# Fitting a nanobody to an alpha-glucosidase C-terminal domain-containing protein

Our target, an alpha-glucosidase C-terminal domain-containing protein from Butyrivibrio fibrisolvens, was represented by this sequence: MFAFTRSYKDSTIICIYNLSKRQQSEFDLSQILTGDEEVLFSGVNGAYQEGGDNPYARDNLDPWSFYILVR

And here is the nanobody we started from: EVQLQASGGGLVQPGGSLRLSCAASGITFSLLTMSWYRQAPGKQREVVATILPEGPTGYQDSVEGRFTISRDMAKNTVYLQMNSLKPEDTAVYFCNAIYIGRSVYPYWGQGTQVTVSS

Here is the predicted structure of the unmutated complex.
């Protein structure tokens, strides 16, 4: 699992990736997210969409899932 | 305008190799998450390999150890080296980029056909 940010004058982009075929459950997204971030893109198992639910309260990430959020 | 140009597909025998290329133009390459997807007839498009802007890579289980994603920052190009090809790898391969800058935008390239004869 990989997480990184990119900071801009007016915003911070937060990217969270599970680059694994396995569900990931050994992490705590509350260390990175507050739940108030807008999800710009999300994907699961190779499918991706605009939007999605903020994963801040999740205790797992599905295989090949990712979230790109802005705060 | 942003363009993703995929190439390198073809017909190959089982056990053979191909190298796919996806050249990106009109965009800051260092801000892209680049992925290769594939779609076989009658199946859903699936992710094959991803390389993050920071460098980390990931591979679908069925290709790990056989395929390598890489990039050339000077040529704005992402590659997929496909070794030990199997008939099950037959598909149209697509490159995808997600630009992660002040705005976030997804881009798709045209598909390139890979056929592994059984």
């Amino acid at each position: 699992m990989f997480a990184f940010t990119r900071s801009y004058k007016d915003s911070t982009i937060i990217c969270i990736y599970n680059l694994s075929k396995r569900q990931q459950s050994e992490f705590d997204l509350s260390q990175i997210l507050t739940g108030d971030e807008e999800v710009l893109f999300s994907g699961v198992n190779g499918a991706y969409q605009e939007g999605g639910d903020n994963p801040y309260a999740r205790d797992n990430l599905d295989p090949w899932s990712f979230y790109i959020l802005v705060r | 305008e942003v363009q993703l140009q995929a190439s390198g597909g073809g017909l190959v025998q089982p056990g053979g190799s191909l190298r796919l290329s996806c050249a990106a133009s009109g965009i800051t390459f260092s801000l892209l998450t680049m992925s290769w997807y594939r779609q076989a007839p009658g199946k859903q498009r699936e992710v094959v390999a991803t390389i993050l802007p920071e460098g980390p890579t990931g591979y679908q289980d069925s290709v790990e150890g056989r395929f390598t994603i890489s990039r050339d920052m000077a040529k704005n190009t992402v590659y997929l080296q496909m070794n030990s090809l199997k008939p099950e790898d037959t598909a149209v391969y697509f490159c995808n980029a997600i630009y992660i800058g002040r705005s976030v935008y997804p881009y798709w390239g045209q598909g390139t056909q890979v056929t592994v004869s059984s």

Let's begin with the site, which was mostly beta strands. The target offered aromatic rings, including Phe2, Phe4, Tyr8, Tyr17, Phe41, Tyr48 and Trp64, alongside aliphatic residues and a few charges, such as Arg6. The nanobody met them with all three CDR loops and part of its framework. Numbering is sequential along each chain.

None of these binders was made or tested; the structures and binding effects are all predictions. Each variant was built from, and compared with, the best design so far, which we'll call the working design.

## 1. L52H, P56S and V104S

Introduce L52H, P56S and V104S, and what you got was a large decline in predicted binding. In CDR2, Leu52 and Pro56 had covered the target's Phe2, while Val104 in CDR3 had sat among its Ile13, Leu40, Phe41 and Ile68. Polar replacements probably suited these oily surfaces poorly, though the variant could not be placed reliably.

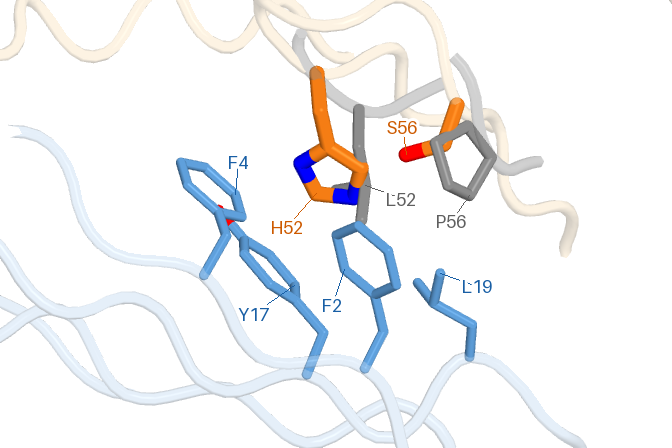
L52H and P56S, with old side chains gray, new ones orange, and target residues Phe2, Phe4, Tyr17 and Leu19 blue. Each close-up shows one of several predicted models, with close polar atoms joined by dashes; a bond that most other predictions lack is treated as absent in the text.

## 2. T33W, G58Y and P106F

Upon the mutations T33W, G58Y and P106F, the complex was predicted to form less readily. Thr33 in CDR1 had hydrogen-bonded to the target's Tyr17, and Pro106 in CDR3 had rested against its Phe41 and Tyr48. A new ring in every CDR may have crowded the interface, but we had no dependable structure to check.

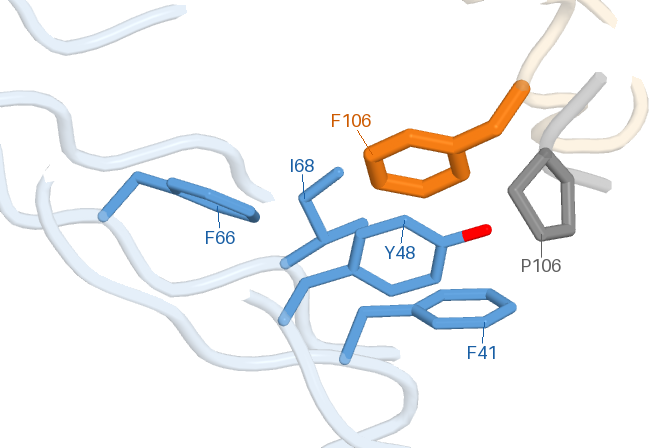
P106F beside the target's Phe41, Tyr48, Phe66 and Ile68.

## 3. G58M

With G58M introduced, what we saw was looser predicted binding. Gly58 in CDR2 had only grazed the target's Leu19 and Trp64, and methionine settled against both. But notice the cost: the binder's Thr33, Val47 and Thr50 lost their packing against Tyr17, Trp64 and Leu19, respectively. The added side chain seemed to prop the surfaces apart.

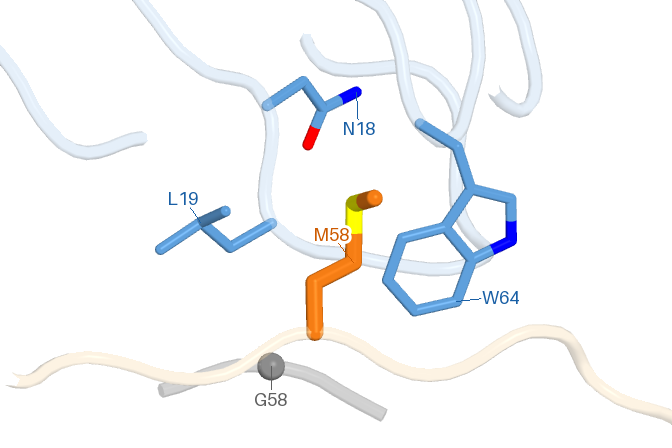
G58M with the target's Asn18, Leu19 and Trp64.

## 4. V104W

Judged against the working design, the V104W variant's modelled hold was looser. Valine had nestled in the target's hydrophobic patch around Leu40 and Phe41. Tryptophan is hydrophobic too, so its bulk was the likelier problem, although the new geometry remained uncertain.

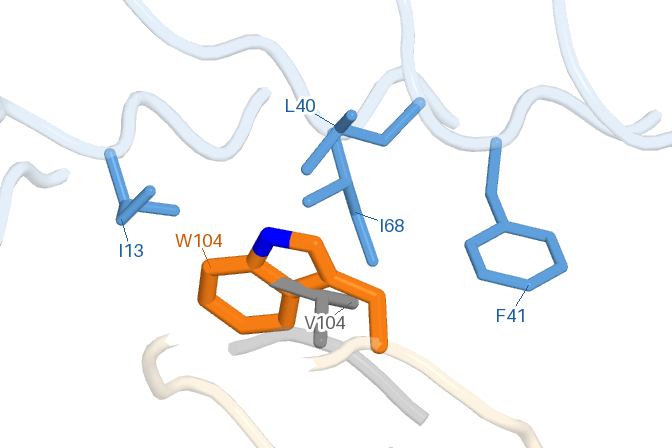
V104W among the target's Ile13, Leu40, Phe41 and Ile68.

## 5. P56F and V104Y

With P56F and V104Y in place, the binder was predicted to underperform the working design. Rings replaced compact side chains that had met the target's Phe2 and its Leu40 patch. No trustworthy arrangement emerged, so excess size was again only a plausible explanation.

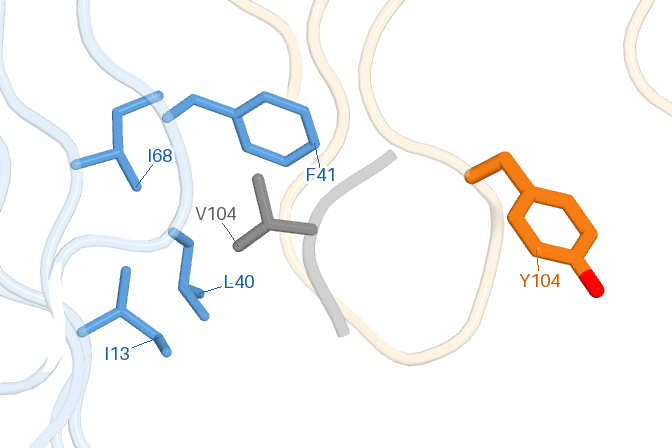
V104Y, laid onto the earlier design's pose, with the target's Ile13, Leu40, Phe41 and Ile68.

## 6. L52M and P56S

According to the prediction, L52M and P56S made the binder worse at holding the target. Leu52 had spanned the target's Phe2, Tyr17 and Leu19, with Pro56 also against Phe2. Giving up a branched side chain and a rigid ring may have loosened CDR2, but the new contacts could not be established.

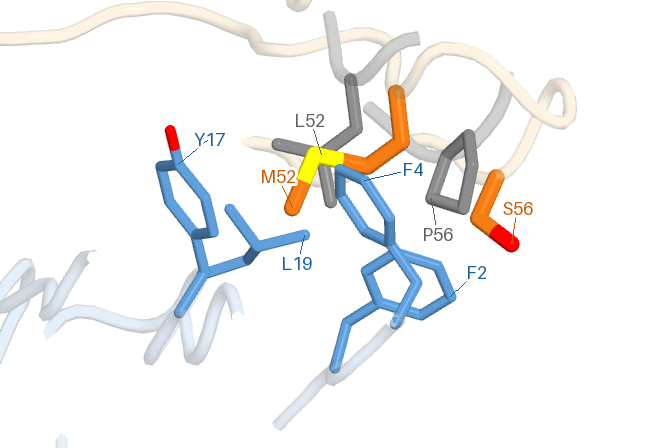
L52M and P56S near the target's Phe2, Phe4, Tyr17 and Leu19.

## 7. I100L and P106D

Introduce I100L and P106D, both in CDR3, and what you got was an improvement in predicted binding. Leu100 kept the backbone hydrogen bond to the target's Tyr8 and the packing against Phe4 and Cys15, trading Arg6 and Ile13 for Ile68. Asp106 stayed against the target's Phe41 and Tyr48 and added a hydrogen bond to that tyrosine, something proline's side chain cannot do.

In the framework, Val47 gained a backbone hydrogen bond with the target's Gly46. We couldn't separate the two mutations' effects, and both entered the working design.

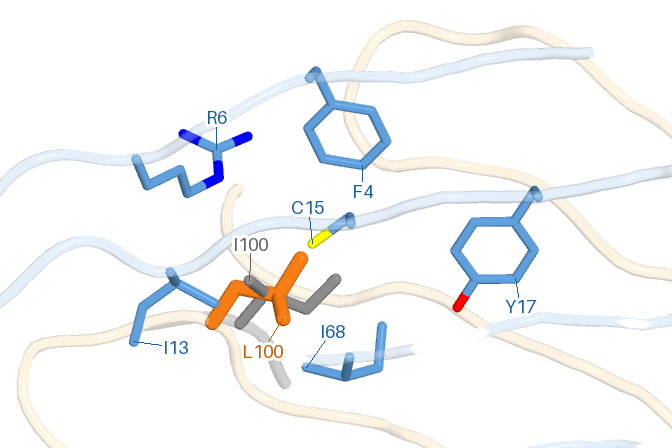
I100L with the target's Phe4, Arg6, Ile13, Cys15, Tyr17 and Ile68.

## 8. G58A and R102E

Upon G58A and R102E, the modelled complex formed less readily. Glu102 in CDR3 lay against the target's Tyr8, as arginine had. Ala58 reached the target's Leu19 and Trp64, while the binder's Thr33 and Thr50 lost packing. That echo of G58M suggested even a methyl group was intrusive, though the charge reversal could have contributed.

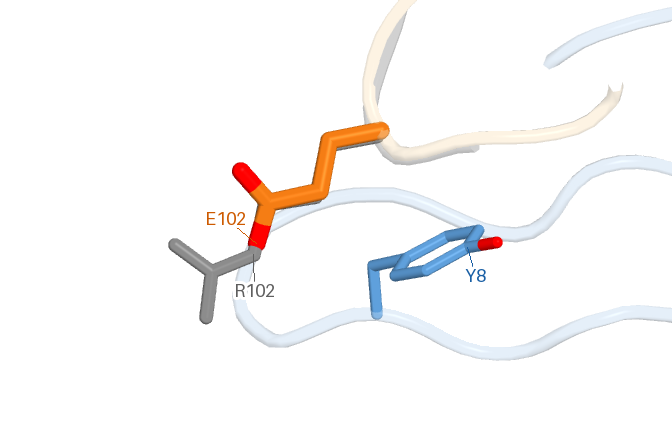
R102E beside the target's Tyr8.

## 9. P53S

When P53S came in, what we saw was tighter predicted binding. Proline in CDR2 had merely brushed the target's Phe4, whereas serine hydrogen-bonded to its Arg6. A small polar residue apparently made better use of this spot, even though the binder's Thr33 lost its packing against Tyr17. Ser53 was carried forward.

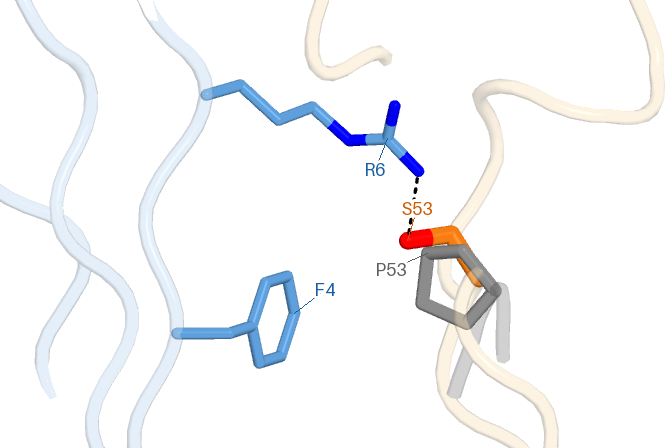
P53S with the target's Phe4 and Arg6.

## 10. G58W, Y59Q and L100Q

Against the working design, the variant with G58W, Y59Q and L100Q had a far looser predicted hold. Gly58 and Tyr59 in CDR2 had made only glancing contact, while Leu100 had lain against the target's Phe4 and Cys15. Bulk at 58 and polarity at 100 were both reasonable suspects, but the complex could not be modelled with confidence.

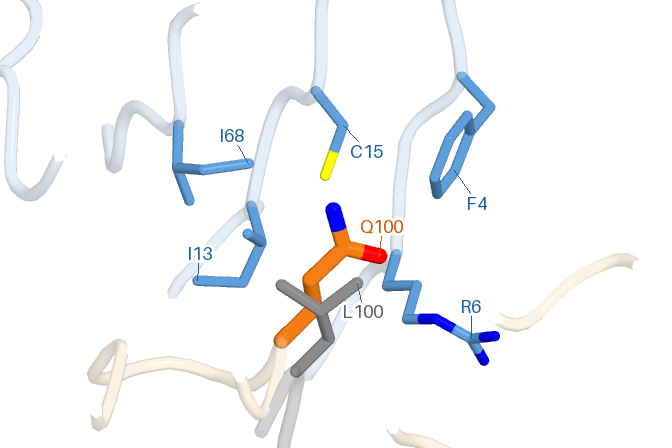
L100Q, superimposed on the earlier design's pose, with the target's Phe4, Arg6, Ile13, Cys15 and Ile68.

## 11. Y59F

With Y59F in place, the binder roughly matched the working design in predicted binding. Tyrosine had skimmed the target's Leu19 and Trp64, and phenylalanine made a backbone hydrogen bond to Trp64. The hydroxyl therefore seemed dispensable, but the mutation was not kept.

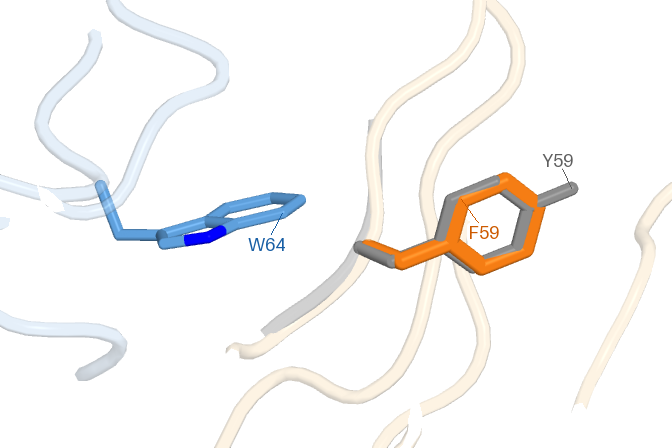
Y59F next to the target's Trp64.

## 12. E54V, G58L and D106I

According to the prediction, E54V, G58L and D106I made the binder much worse at holding on. Val54 in CDR2 kept contact with the target's Phe4 but lost the salt bridge to Arg6, and Ile106 kept its packing but lost the hydrogen bond to Tyr48. Leu58 pressed against the target's Leu19, while framework Val47 came away from Gly46. Lost polar bonds and crowding may both have mattered.

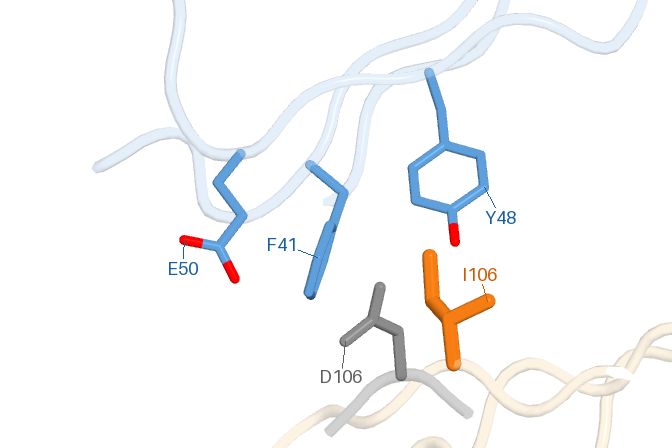
D106I near the target's Phe41, Tyr48 and Glu50.

## 13. T33D, E54I and Y59L

Introduce T33D, E54I and Y59L, and you got improved predicted binding. Thr33 had by now been scarcely touching the target's Tyr17; aspartate both leaned against it and hydrogen-bonded to it. Ile54 held the target's Phe4 without the Arg6 salt bridge, so that bridge was apparently not essential.

Leu59 made little contact, but neighboring Gln60 gained a hydrogen bond to the target's Trp64, and the binder's Ile98 and Leu100 picked up Ile68 and Arg6. The credit belonged to the set, and all three mutations joined the working design.

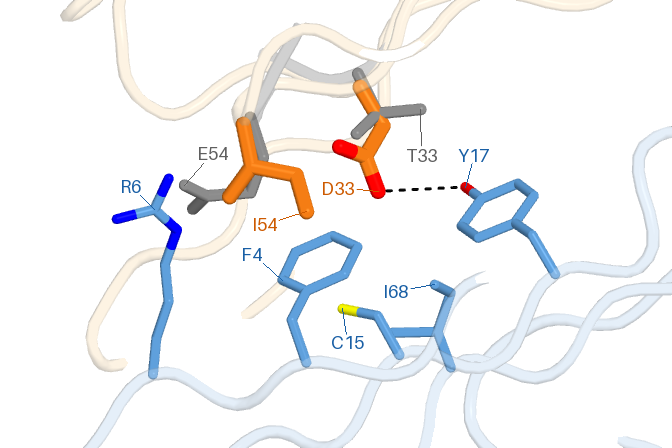
T33D and E54I with the target's Phe4, Arg6, Cys15, Tyr17 and Ile68.

## 14. G58S, L59Y and R102F

Upon G58S, L59Y and R102F, the complex was expected to form far less readily. Phe102 stayed against the target's Tyr8 but gave up a salt bridge that arginine had by then formed with Asp10. Ser58 met the target's Leu19, while Asp33 lost packing against Tyr17 and Val47 lost its bond to Gly46. Once again, a side chain at 58 came with losses elsewhere.

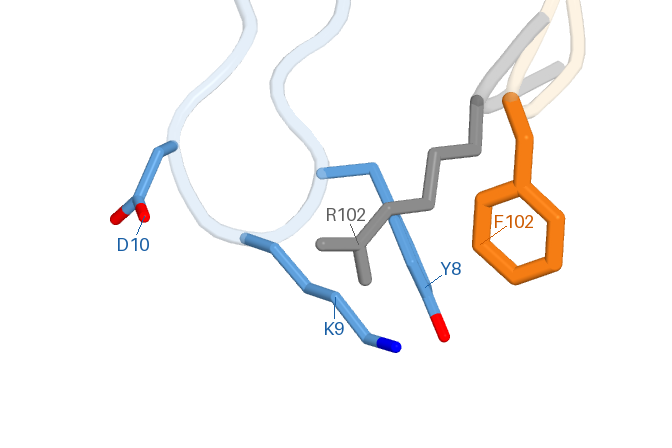
R102F beside the target's Tyr8, Lys9 and Asp10.

## 15. D33F and L100I

With D33F and L100I introduced, we saw much looser predicted binding. Phe33 spread across the target's Cys15, Tyr17, Phe66 and Ile68, but the hydrogen bond to Tyr17 was gone. Ile100 left the target's Phe4 and Cys15 and lost its backbone bond to Tyr8. Remember that isoleucine had made those contacts at the start, so the new ring may have displaced it.

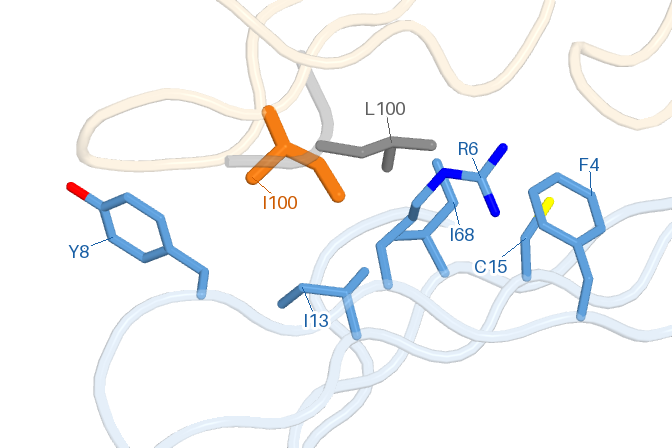
L100I with the target's Phe4, Arg6, Tyr8, Ile13, Cys15 and Ile68.

## 16. L52I and R102D

Judged against the working design, the predicted hold with L52I and R102D was neither firmer nor looser. Ile52 covered the target's Phe2, Tyr17 and Leu19 just as leucine had. Asp102 lost the salt bridge to the target's Asp10 but stayed against Tyr8, suggesting that charge mattered little here. Neither mutation was retained.

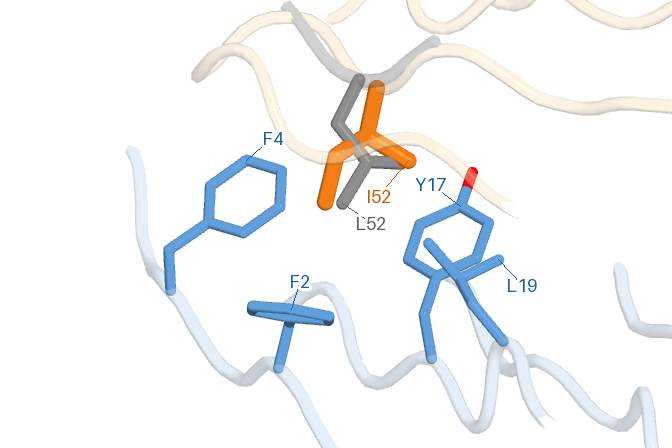
L52I among the target's Phe2, Phe4, Tyr17 and Leu19.

## 17. T50K and G101N

With T50K and G101N in place, the binder fell far below the working design in predicted binding. Thr50 in CDR2 had touched the target's Leu19; lysine also reached Tyr17, Trp64 and Phe66, perhaps burying its charge at a cost. Asn101, like glycine, hardly met the target, but it may have strained CDR3, where Leu100 lost the target's Arg6 and Arg102 its salt bridge.

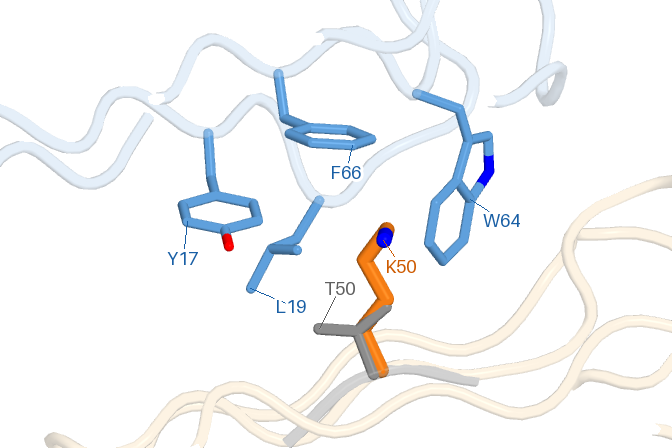
T50K with the target's Tyr17, Leu19, Trp64 and Phe66.

## 18. R102K

According to the prediction, R102K left the binder no better or worse at holding the target. Lysine preserved the contact with the target's Tyr8 without bridging to Asp10, a cleaner sign that this salt bridge added little. Arg102 stayed.

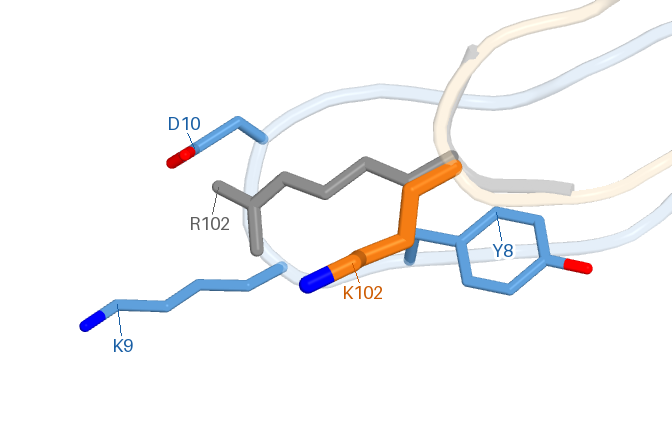
R102K near the target's Tyr8, Lys9 and Asp10.

## 19. I98F

Introduce I98F, and what you got was no real shift in predicted binding. Both side chains at this CDR3 position met the target's Phe41, Tyr48, Phe66 and Ile68. The binder's Ser30 gained a backbone hydrogen bond to Arg6 while Val47 lost its own to Gly46, possibly an even trade. The working design kept Ile98.

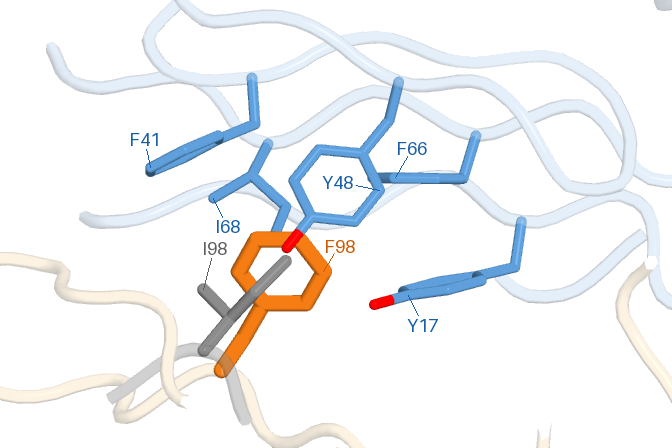
I98F with the target's Tyr17, Phe41, Tyr48, Phe66 and Ile68.

## What this target wants from a binder

The best design overall was variant 13, carrying T33D, P53S, E54I, Y59L, I100L and P106D. It was predicted to bind far better than the starting nanobody, with a confidently modelled interface.

Here is its sequence: EVQLQASGGGLVQPGGSLRLSCAASGITFSLLDMSWYRQAPGKQREVVATILSIGPTGLQDSVEGRFTISRDMAKNTVYLQMNSLKPEDTAVYFCNAIYLGRSVYDYWGQGTQVTVSS

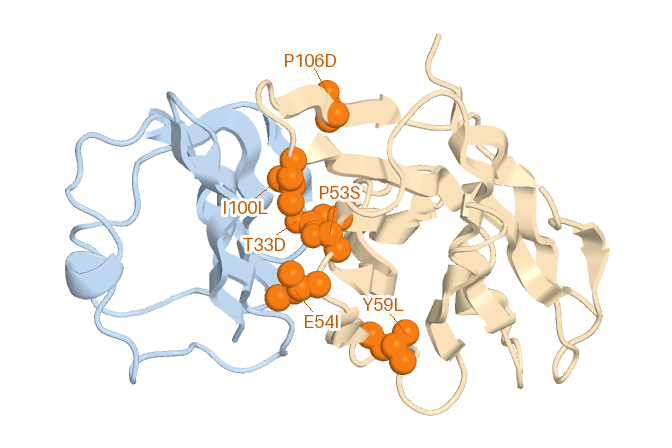
The whole final complex, with the target pale blue, the binder pale orange, and side chains that differ from the start as orange spheres.

So what should you take away? The predictions favored hydrophobic side chains that fit their patches: leucine or isoleucine at binder position 52 and proline at 56 over the target's Phe2, leucine at 100 against Phe4 and Cys15, and valine at 104 against Ile13, Leu40 and Phe41. Position 98 accepted isoleucine or phenylalanine.

They also favored short polar side chains facing hydrogen-bond partners: Ser53 for the target's Arg6, and Asp33 and Asp106 for its Tyr17 and Tyr48. Of these, only the serine was tried alone. Salt bridges from binder positions 54 and 102 appeared dispensable.

Finally, the predictions favored keeping the binder's Gly58, since every variant that replaced it fared worse. They also argued against rings at 104 and, on the evidence of combined mutations, against rings at 33, glutamine at 100 and lysine at 50. Several larger side chains touched more of the target while predicted binding fell, so whenever you add a contact, look at what the rest of the interface gave up.